# Minibinder mutants against a DsrE/DsrF-like protein

The target is a DsrE/DsrF-like family protein from *Sulfobacillus thermosulfidooxidans*.

Target sequence: MRSALIVLSRFTSEPYSVRGILHMAREMAKHGVNVEVLALSTGIEVFRKNGEYADLFGPLLRELQGLGIRLAACTNAMKTAELTKDDMFPADLYVIGGQEVIARSRYGYQILTF

Starting binder: DDEIEEVMKEMEEAFGKIVKVSEDSADLYDSLMEDLKKEKEKPKSSSSKLVRFLRFIARLLKIFLKFIS

Modelled complex:
């Protein structure tokens, strides 16, 4: 079974690029890929409840969770952005991003960074 | 415009391979094309932004094909 860690490392002014990544994650999971989406650095903004494009991302993030995709938020990124869990779409995991990348890589996940 | 056509051909080739592997994956292509339409309708859209977005979509399709092949 293939496993993928999708890393959202930057917030972009192109919200449909972010939606494209989330659509890909959804379809990968539907095809039996074990998927985790990790937001770190400025990519943490994708998981912000009241972020600039939250209406565009929120429904899809919920759909991903319903398919068993784990959403992981980098706690250091949250701290830098001055975000608490109350500010966030509810992630499944709160981790130190760099440590999570190393851990998933050691478990044989393919790392896809965006 | 030649660059846009080249990327569109690349996307169509990737989509054709994806559908041969799994017809259920047509939903990915449809979702990406709907978002492309919305990207084209944005105020201040430019040809260079559109080309970058198209190349990004093509990259996503190729990544997906690699996982389901």
């Amino acid at each position: 079974m293939r496993s993928a860690l999708i890393v959202l490392s930057r917030f972009t002014s192109e919200p449909y690029s972010v939606r494209g990544i989330l659509h890909m994650a959804r379809e990968m999971a539907k095809h039996g890929v074990n998927v985790e989406v990790l937001a770190l650095s400025t990519g943490i903004e994708v998981f912000r409840k009241n972020g600039e494009y939250a209406d565009l991302f929120g429904p899809l993030l919920r759909e991903l969770q319903g398919l068993g995709i784990r959403l992981a938020a980098c706690t250091n990124a949250m701290k830098t952005a001055e975000l608490t869990k109350d500010d966030m779409f509810p992630a499944d995991l709160y981790v130190i991003g760099g440590q999570e990348v190393i851990a998933r890589s050691r478990y044989g996940y393919q790392i896809l960074t965006f | 415009d030649d660059e846009i056509e080249e990327v569109m051909k690349e996307m169509e080739e990737a989509f054709g391979k994806i559908v041969k592997v799994s017809e259920d994956s047509a939903d990915l292509y449809d979702s990406l094309m709907e978002d492309l339409k919305k990207e084209k309708e944005k105020p201040k859209s430019s040809s260079s932004k559109l080309v970058r977005f198209l190349r990004f979509i093509a990259r996503l399709l190729k990544i997906f094909l690699k996982f389901i092949s």

Every structure and effect described here comes from prediction, and no binding has been measured.

## Binder helix 2 and the adjoining loop

The binder mutation Ser31Leu is computed to be favorable. Ser31, in helix 2, packs against target His23 and hydrogen-bonds to target Arg26. Leucine gives up that bond but stays against His23, so a larger nonpolar surface beside the ring is probably worth more than the polar contact. This mutant becomes the template for further mutations.

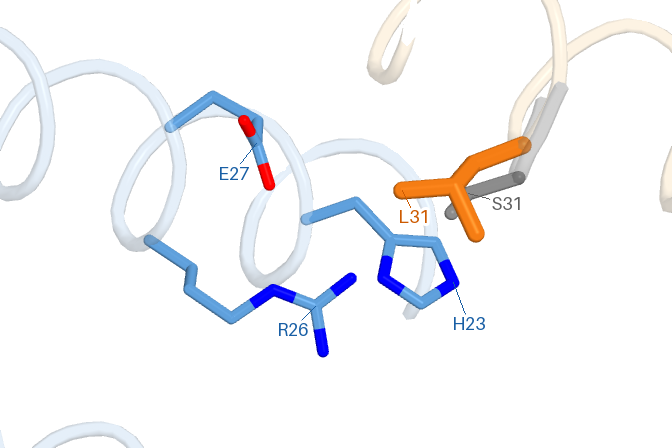
Ser31Leu beside target His23, Arg26 and Glu27, with the old side chain in gray, the new one in orange and target residues in blue. Each close-up shows one of several predicted models, with close polar atoms joined by dashes; the text goes by what most predictions agree on, which may be fewer bonds.

Pro43Thr comes out neutral. Neither residue makes a lasting contact with the target from this loop position, and the template keeps proline.

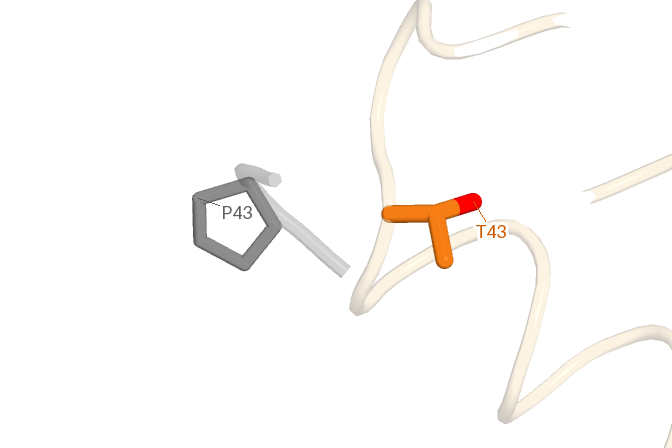
Pro43Thr, with the old binder laid onto the new pose and no target residue near enough to draw.

## Around target Glu14, Tyr16 and Ser17

Together, Glu39His + Phe53Met + Phe56Leu are computed to be favorable. In helix 2, Glu39 sits near the like charge of target Glu14, whereas histidine packs against that residue and hydrogen-bonds to it. In helix 3, Phe53 touches target Tyr16 and Ser17, and methionine retains only Tyr16. Leu56 keeps the phenylalanine's contacts with target Ser17, Ile21 and Phe114. Binder Leu31 also reaches target Glu27. Relieved repulsion and a better fit of helix 3 are both plausible, but this mutant cannot separate them. All three mutations enter the template.

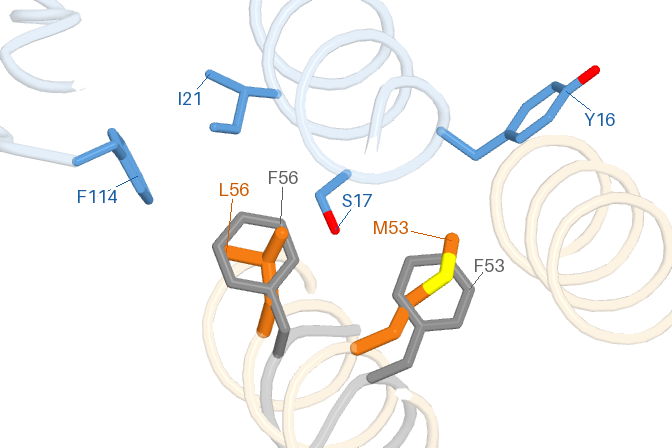
Phe56Leu and Phe53Met with target Tyr16, Ser17, Ile21 and Phe114.

For Lys42Ala, the computed effect is favorable. The loop lysine rests on target Tyr16, while alanine has no persistent contact. Binder Asp35 meanwhile shifts its packing from Tyr16 to target Arg19, so removing the long side chain may let helix 2 settle better. Ala42 is carried forward.

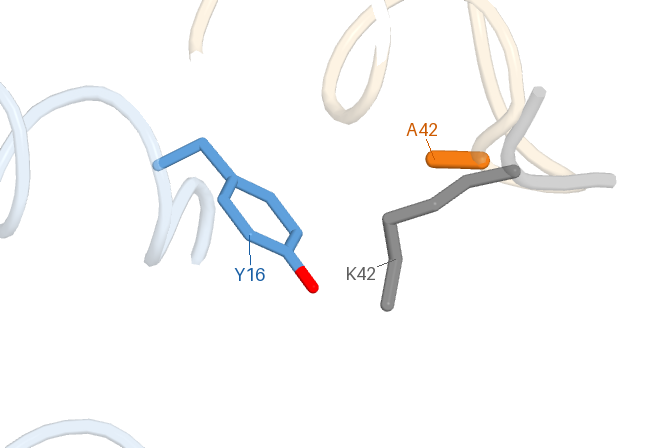
Lys42Ala next to target Tyr16.

## Charged positions along the interface

Asp24Lys is computed to be unfavorable. Both side chains only graze target His31 from helix 2, so the contacts do not explain the loss. Asp24 stays.

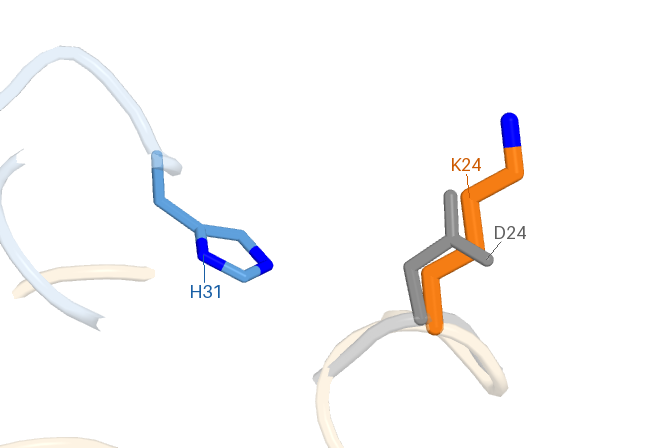
Asp24Lys near target His31.

Lys38Asp makes no appreciable difference. Like the lysine, this helix 2 aspartate packs on target Tyr16, and it adds a salt bridge to target Arg19. However, binder Asp35 loses its hydrogen bond to the backbone of target Gly20, which may offset the gain. The template keeps Lys38.

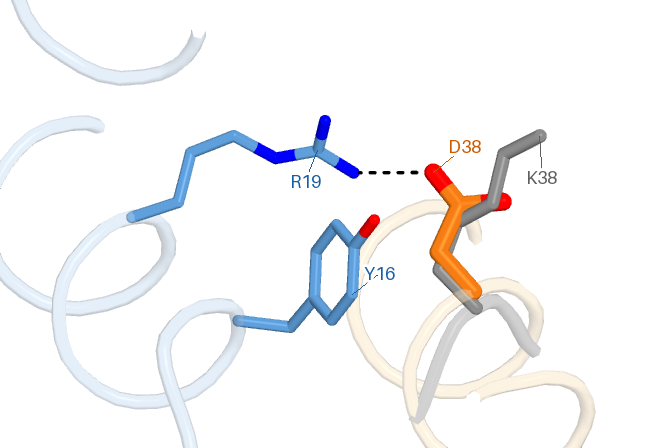
Lys38Asp with target Tyr16 and Arg19.

The computed effect of Lys49Leu is unfavorable. Lys49, in helix 3, both packs against target Glu14 and forms a salt bridge with it. Leucine preserves only the packing, which suggests that the positive charge matters. Binder Asp35 also slips from target Arg19 back toward Tyr16. Lysine is retained.

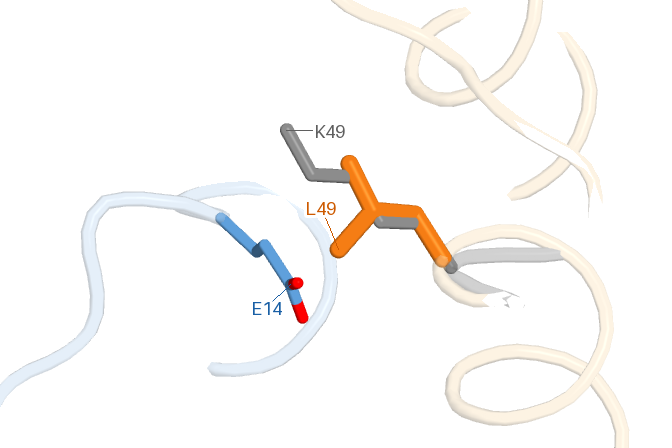
Lys49Leu beside target Glu14.

## The face of the target helix from Tyr16 to Glu27

Asp35Val is computed to be strongly unfavorable. From helix 2, Asp35 packs and forms a salt bridge with target Arg19, and hydrogen-bonds to target His23 and the Gly20 backbone. With valine, the binder has no reliable predicted placement. A nonpolar side chain can supply none of those polar bonds, a likely cause. The template is unchanged.

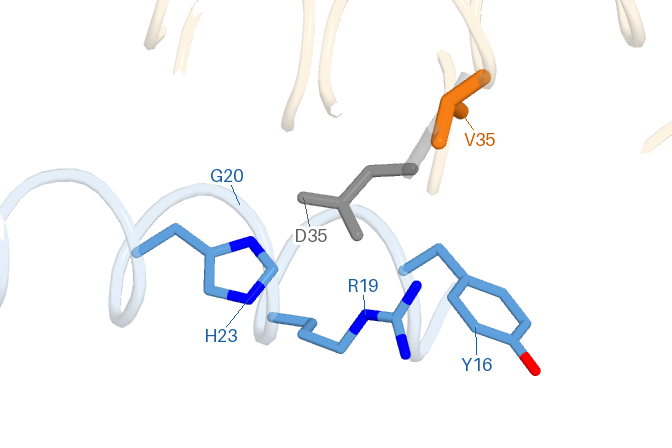
Asp35Val laid onto the template's pose, with target Tyr16, Arg19, Gly20 and His23.

Met53Gln gives an unfavorable computed result. In the current template, Met53 lies against target Ser17. Glutamine hydrogen-bonds to that serine and to the backbone of target Tyr16, but binder Asp35 loses its Arg19 packing and Gly20 bond, and binder His39 stops packing on target Glu14. The new bonds apparently do not repay these losses and the cost of taking an amide out of water. Met53 stays.

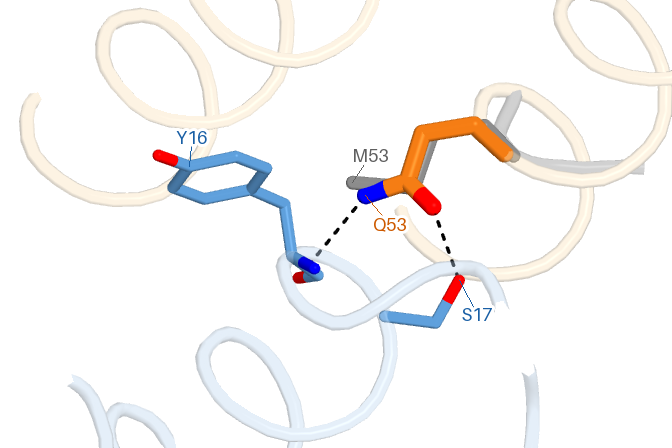
Met53Gln with target Tyr16 and Ser17.

With Asp35Lys, the computed effect is strongly unfavorable. The complex cannot be modelled with confidence, so there are no new contacts to read. Lysine would replace the salt bridge to target Arg19 with a like charge and need more room beside target Gly20. It is not adopted.

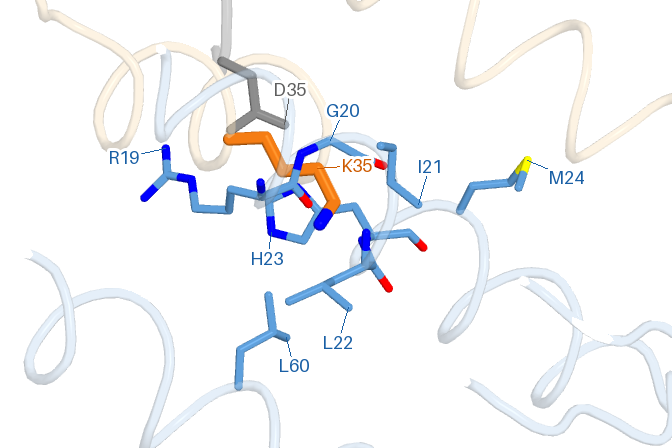
Asp35Lys laid onto the template's pose, with target residues including Arg19, Gly20 and His23.

Asp35Gln is also computed to be strongly unfavorable, and the pose is again uncertain. Glutamine can hydrogen-bond, but it is longer than aspartate and uncharged. Taken with valine and lysine, this suggests that polarity alone is insufficient and that the site prefers a short, negatively charged side chain. Asp35 remains.

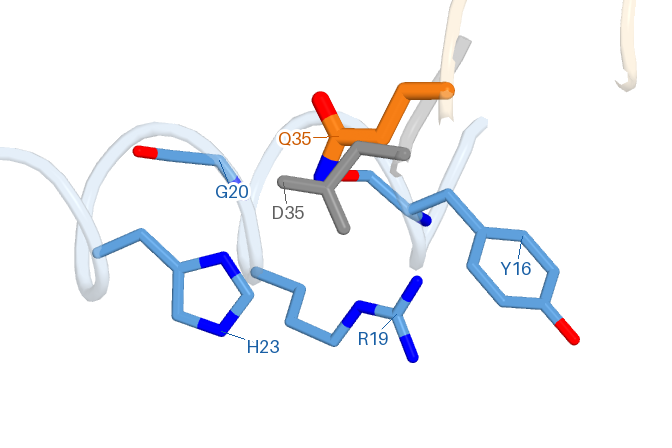
Asp35Gln with target Tyr16, Arg19, Gly20 and His23.

The combination Asp24Lys + Asp27Val + Lys38Asp is computed to be highly unfavorable. No dependable pose emerges, even though valine removes a helix 2 charge that lies close to target Glu27. Alone, Asp24Lys is unfavorable and Lys38Asp neutral, so the larger loss could come from Val27 or from the combination. None is kept.

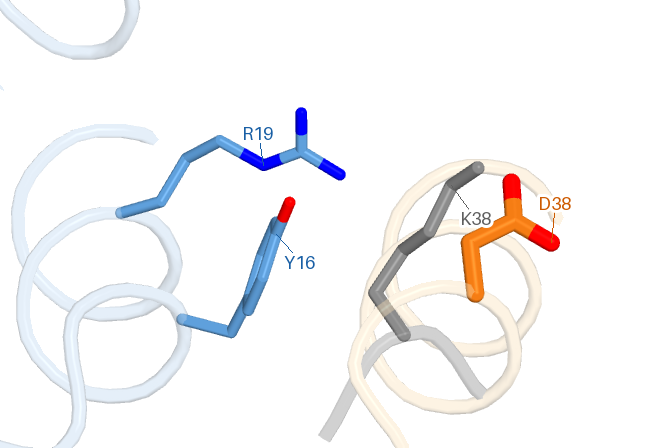
Lys38Asp from the triple mutant, laid onto the template's pose, with target Tyr16 and Arg19.

Asp27Asn + Leu31Phe + Asp35Glu has a strongly unfavorable computed effect, and the binder's placement is unresolved. Asparagine removes the like charge near target Glu27, phenylalanine adds bulk where Leu31 meets target His23 and Glu27, and glutamate extends the acid facing target Arg19. Poor tolerance of a longer residue 35 would fit the single mutants, but no mutation is isolated here. The template stands.

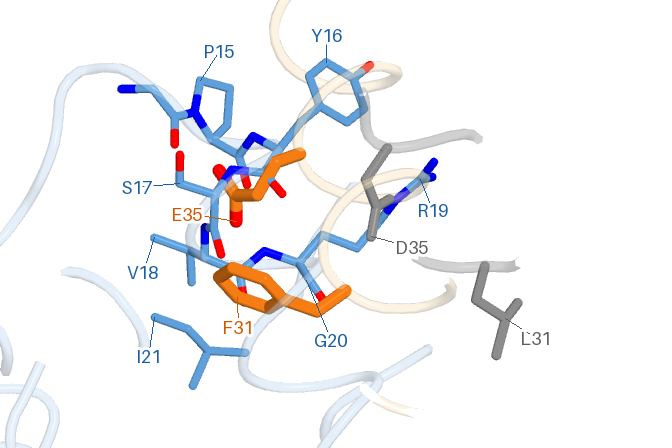
Asp35Glu and Leu31Phe laid onto the template's pose, with the target stretch from Glu14 to Ile21.

Computed together, Asp27Gly + Lys38Asp + Ser46Asn are strongly unfavorable. Gly27 has no stable target contact, nor does either loop residue at 46, and Asp38 only brushes target Arg19. Binder Ser25 gains a hydrogen bond to target His31, but Leu31 leaves target Glu27, and Asp35 loses its Arg19 packing and Gly20 bond. Glycine may loosen helix 2, although it is not tested alone. The mutations are set aside.

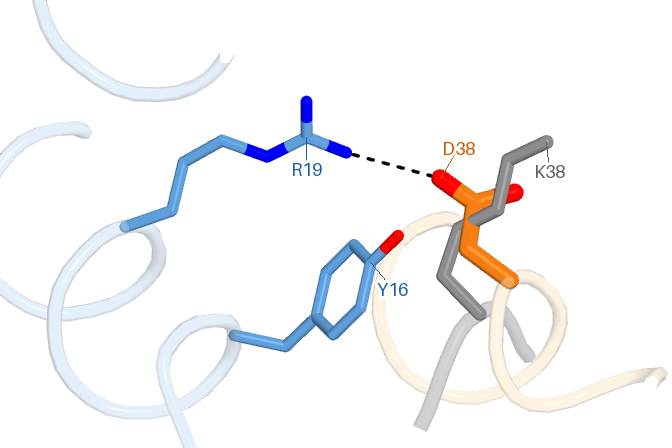
Lys38Asp in this triple mutant, with target Tyr16 and Arg19.

## Binder helix 3 against target Ile21 and Phe114

The reversion Leu56Phe is computed to be strongly unfavorable. Both residues touch target Ser17, Ile21 and Phe114, but with phenylalanine, binder Asp35 loses its Arg19 packing and Gly20 bond, and binder His39 no longer packs on target Glu14. The bulkier ring probably disturbs the seating of helix 2. Leucine is kept, and this result suggests that it contributed to the earlier gain from three mutations.

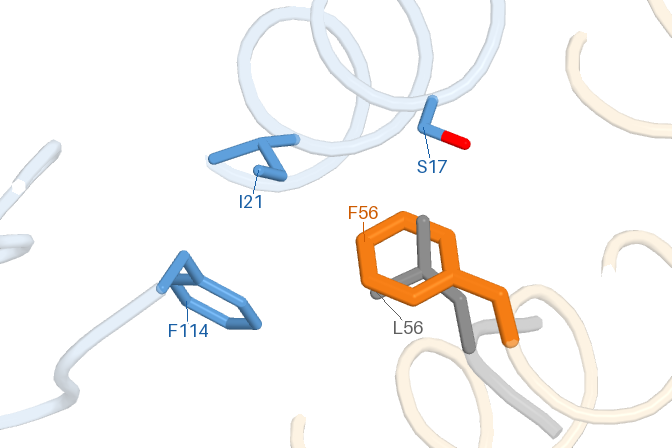
Leu56Phe with target Ser17, Ile21 and Phe114.

For Leu31Ser + Leu50Val + Leu56Phe, the computed outcome is strongly unfavorable. Ser31 regains its hydrogen bond to target Arg26 but lacks leucine's packing on target Glu27. Position 50 makes no steady target contact with either residue. Phe56 touches the same partners as leucine, and binder Asp35 and His39 lose the same contacts as in the single reversion. Phe56 could therefore account for much of the loss. The template is retained.

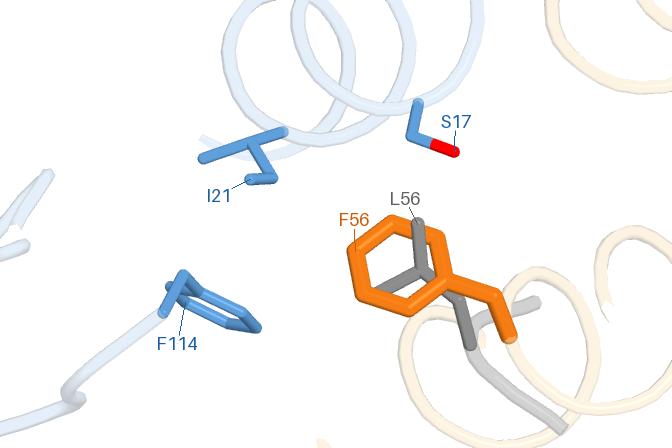
Leu56Phe in the triple mutant, with target Ser17, Ile21 and Phe114.

## The overall interface

The best design carries Ser31Leu + Glu39His + Lys42Ala + Phe53Met + Phe56Leu. It is computed to be far more favorable than the starting binder, with a confidently predicted interface.

Final binder: DDEIEEVMKEMEEAFGKIVKVSEDSADLYDLLMEDLKKHKEAPKSSSSKLVRMLRLIARLLKIFLKFIS

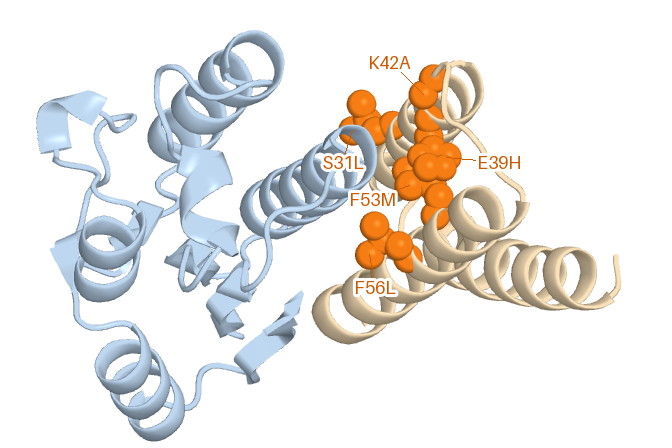
The final complex, with the target in pale blue, the binder in pale orange and side chains that differ from the start as orange spheres.

On helix 2, the predictions favor aspartate at binder position 35, linking target Arg19, Gly20 and His23, and leucine over serine at 31. Near target Glu14 they favor a positive Lys49, along with His39, which was tested only in combination. Loop position 42 does better with alanine than lysine.

On helix 3, the predictions favor nonpolar side chains of moderate size: methionine over glutamine at 53, and leucine over phenylalanine at 56. Binder Leu60, Ile63, Phe64 and Phe67 cover a largely hydrophobic surface that includes target Ile21, Met24, Met28, Leu112 and Phe114, while binder Arg59 and Lys66 hydrogen-bond to the target backbone. These positions were never varied, so their preferences are untested.

The predictions argue most strongly against replacing Asp35 or putting phenylalanine at 56, and more moderately against Lys24 or Leu49. Binder Asp27 still sits near a like charge, but every mutant that replaces it carries other mutations and fares much worse. An added hydrogen bond or salt bridge brings no predicted gain in the mutants where it comes at the expense of Asp35's contacts.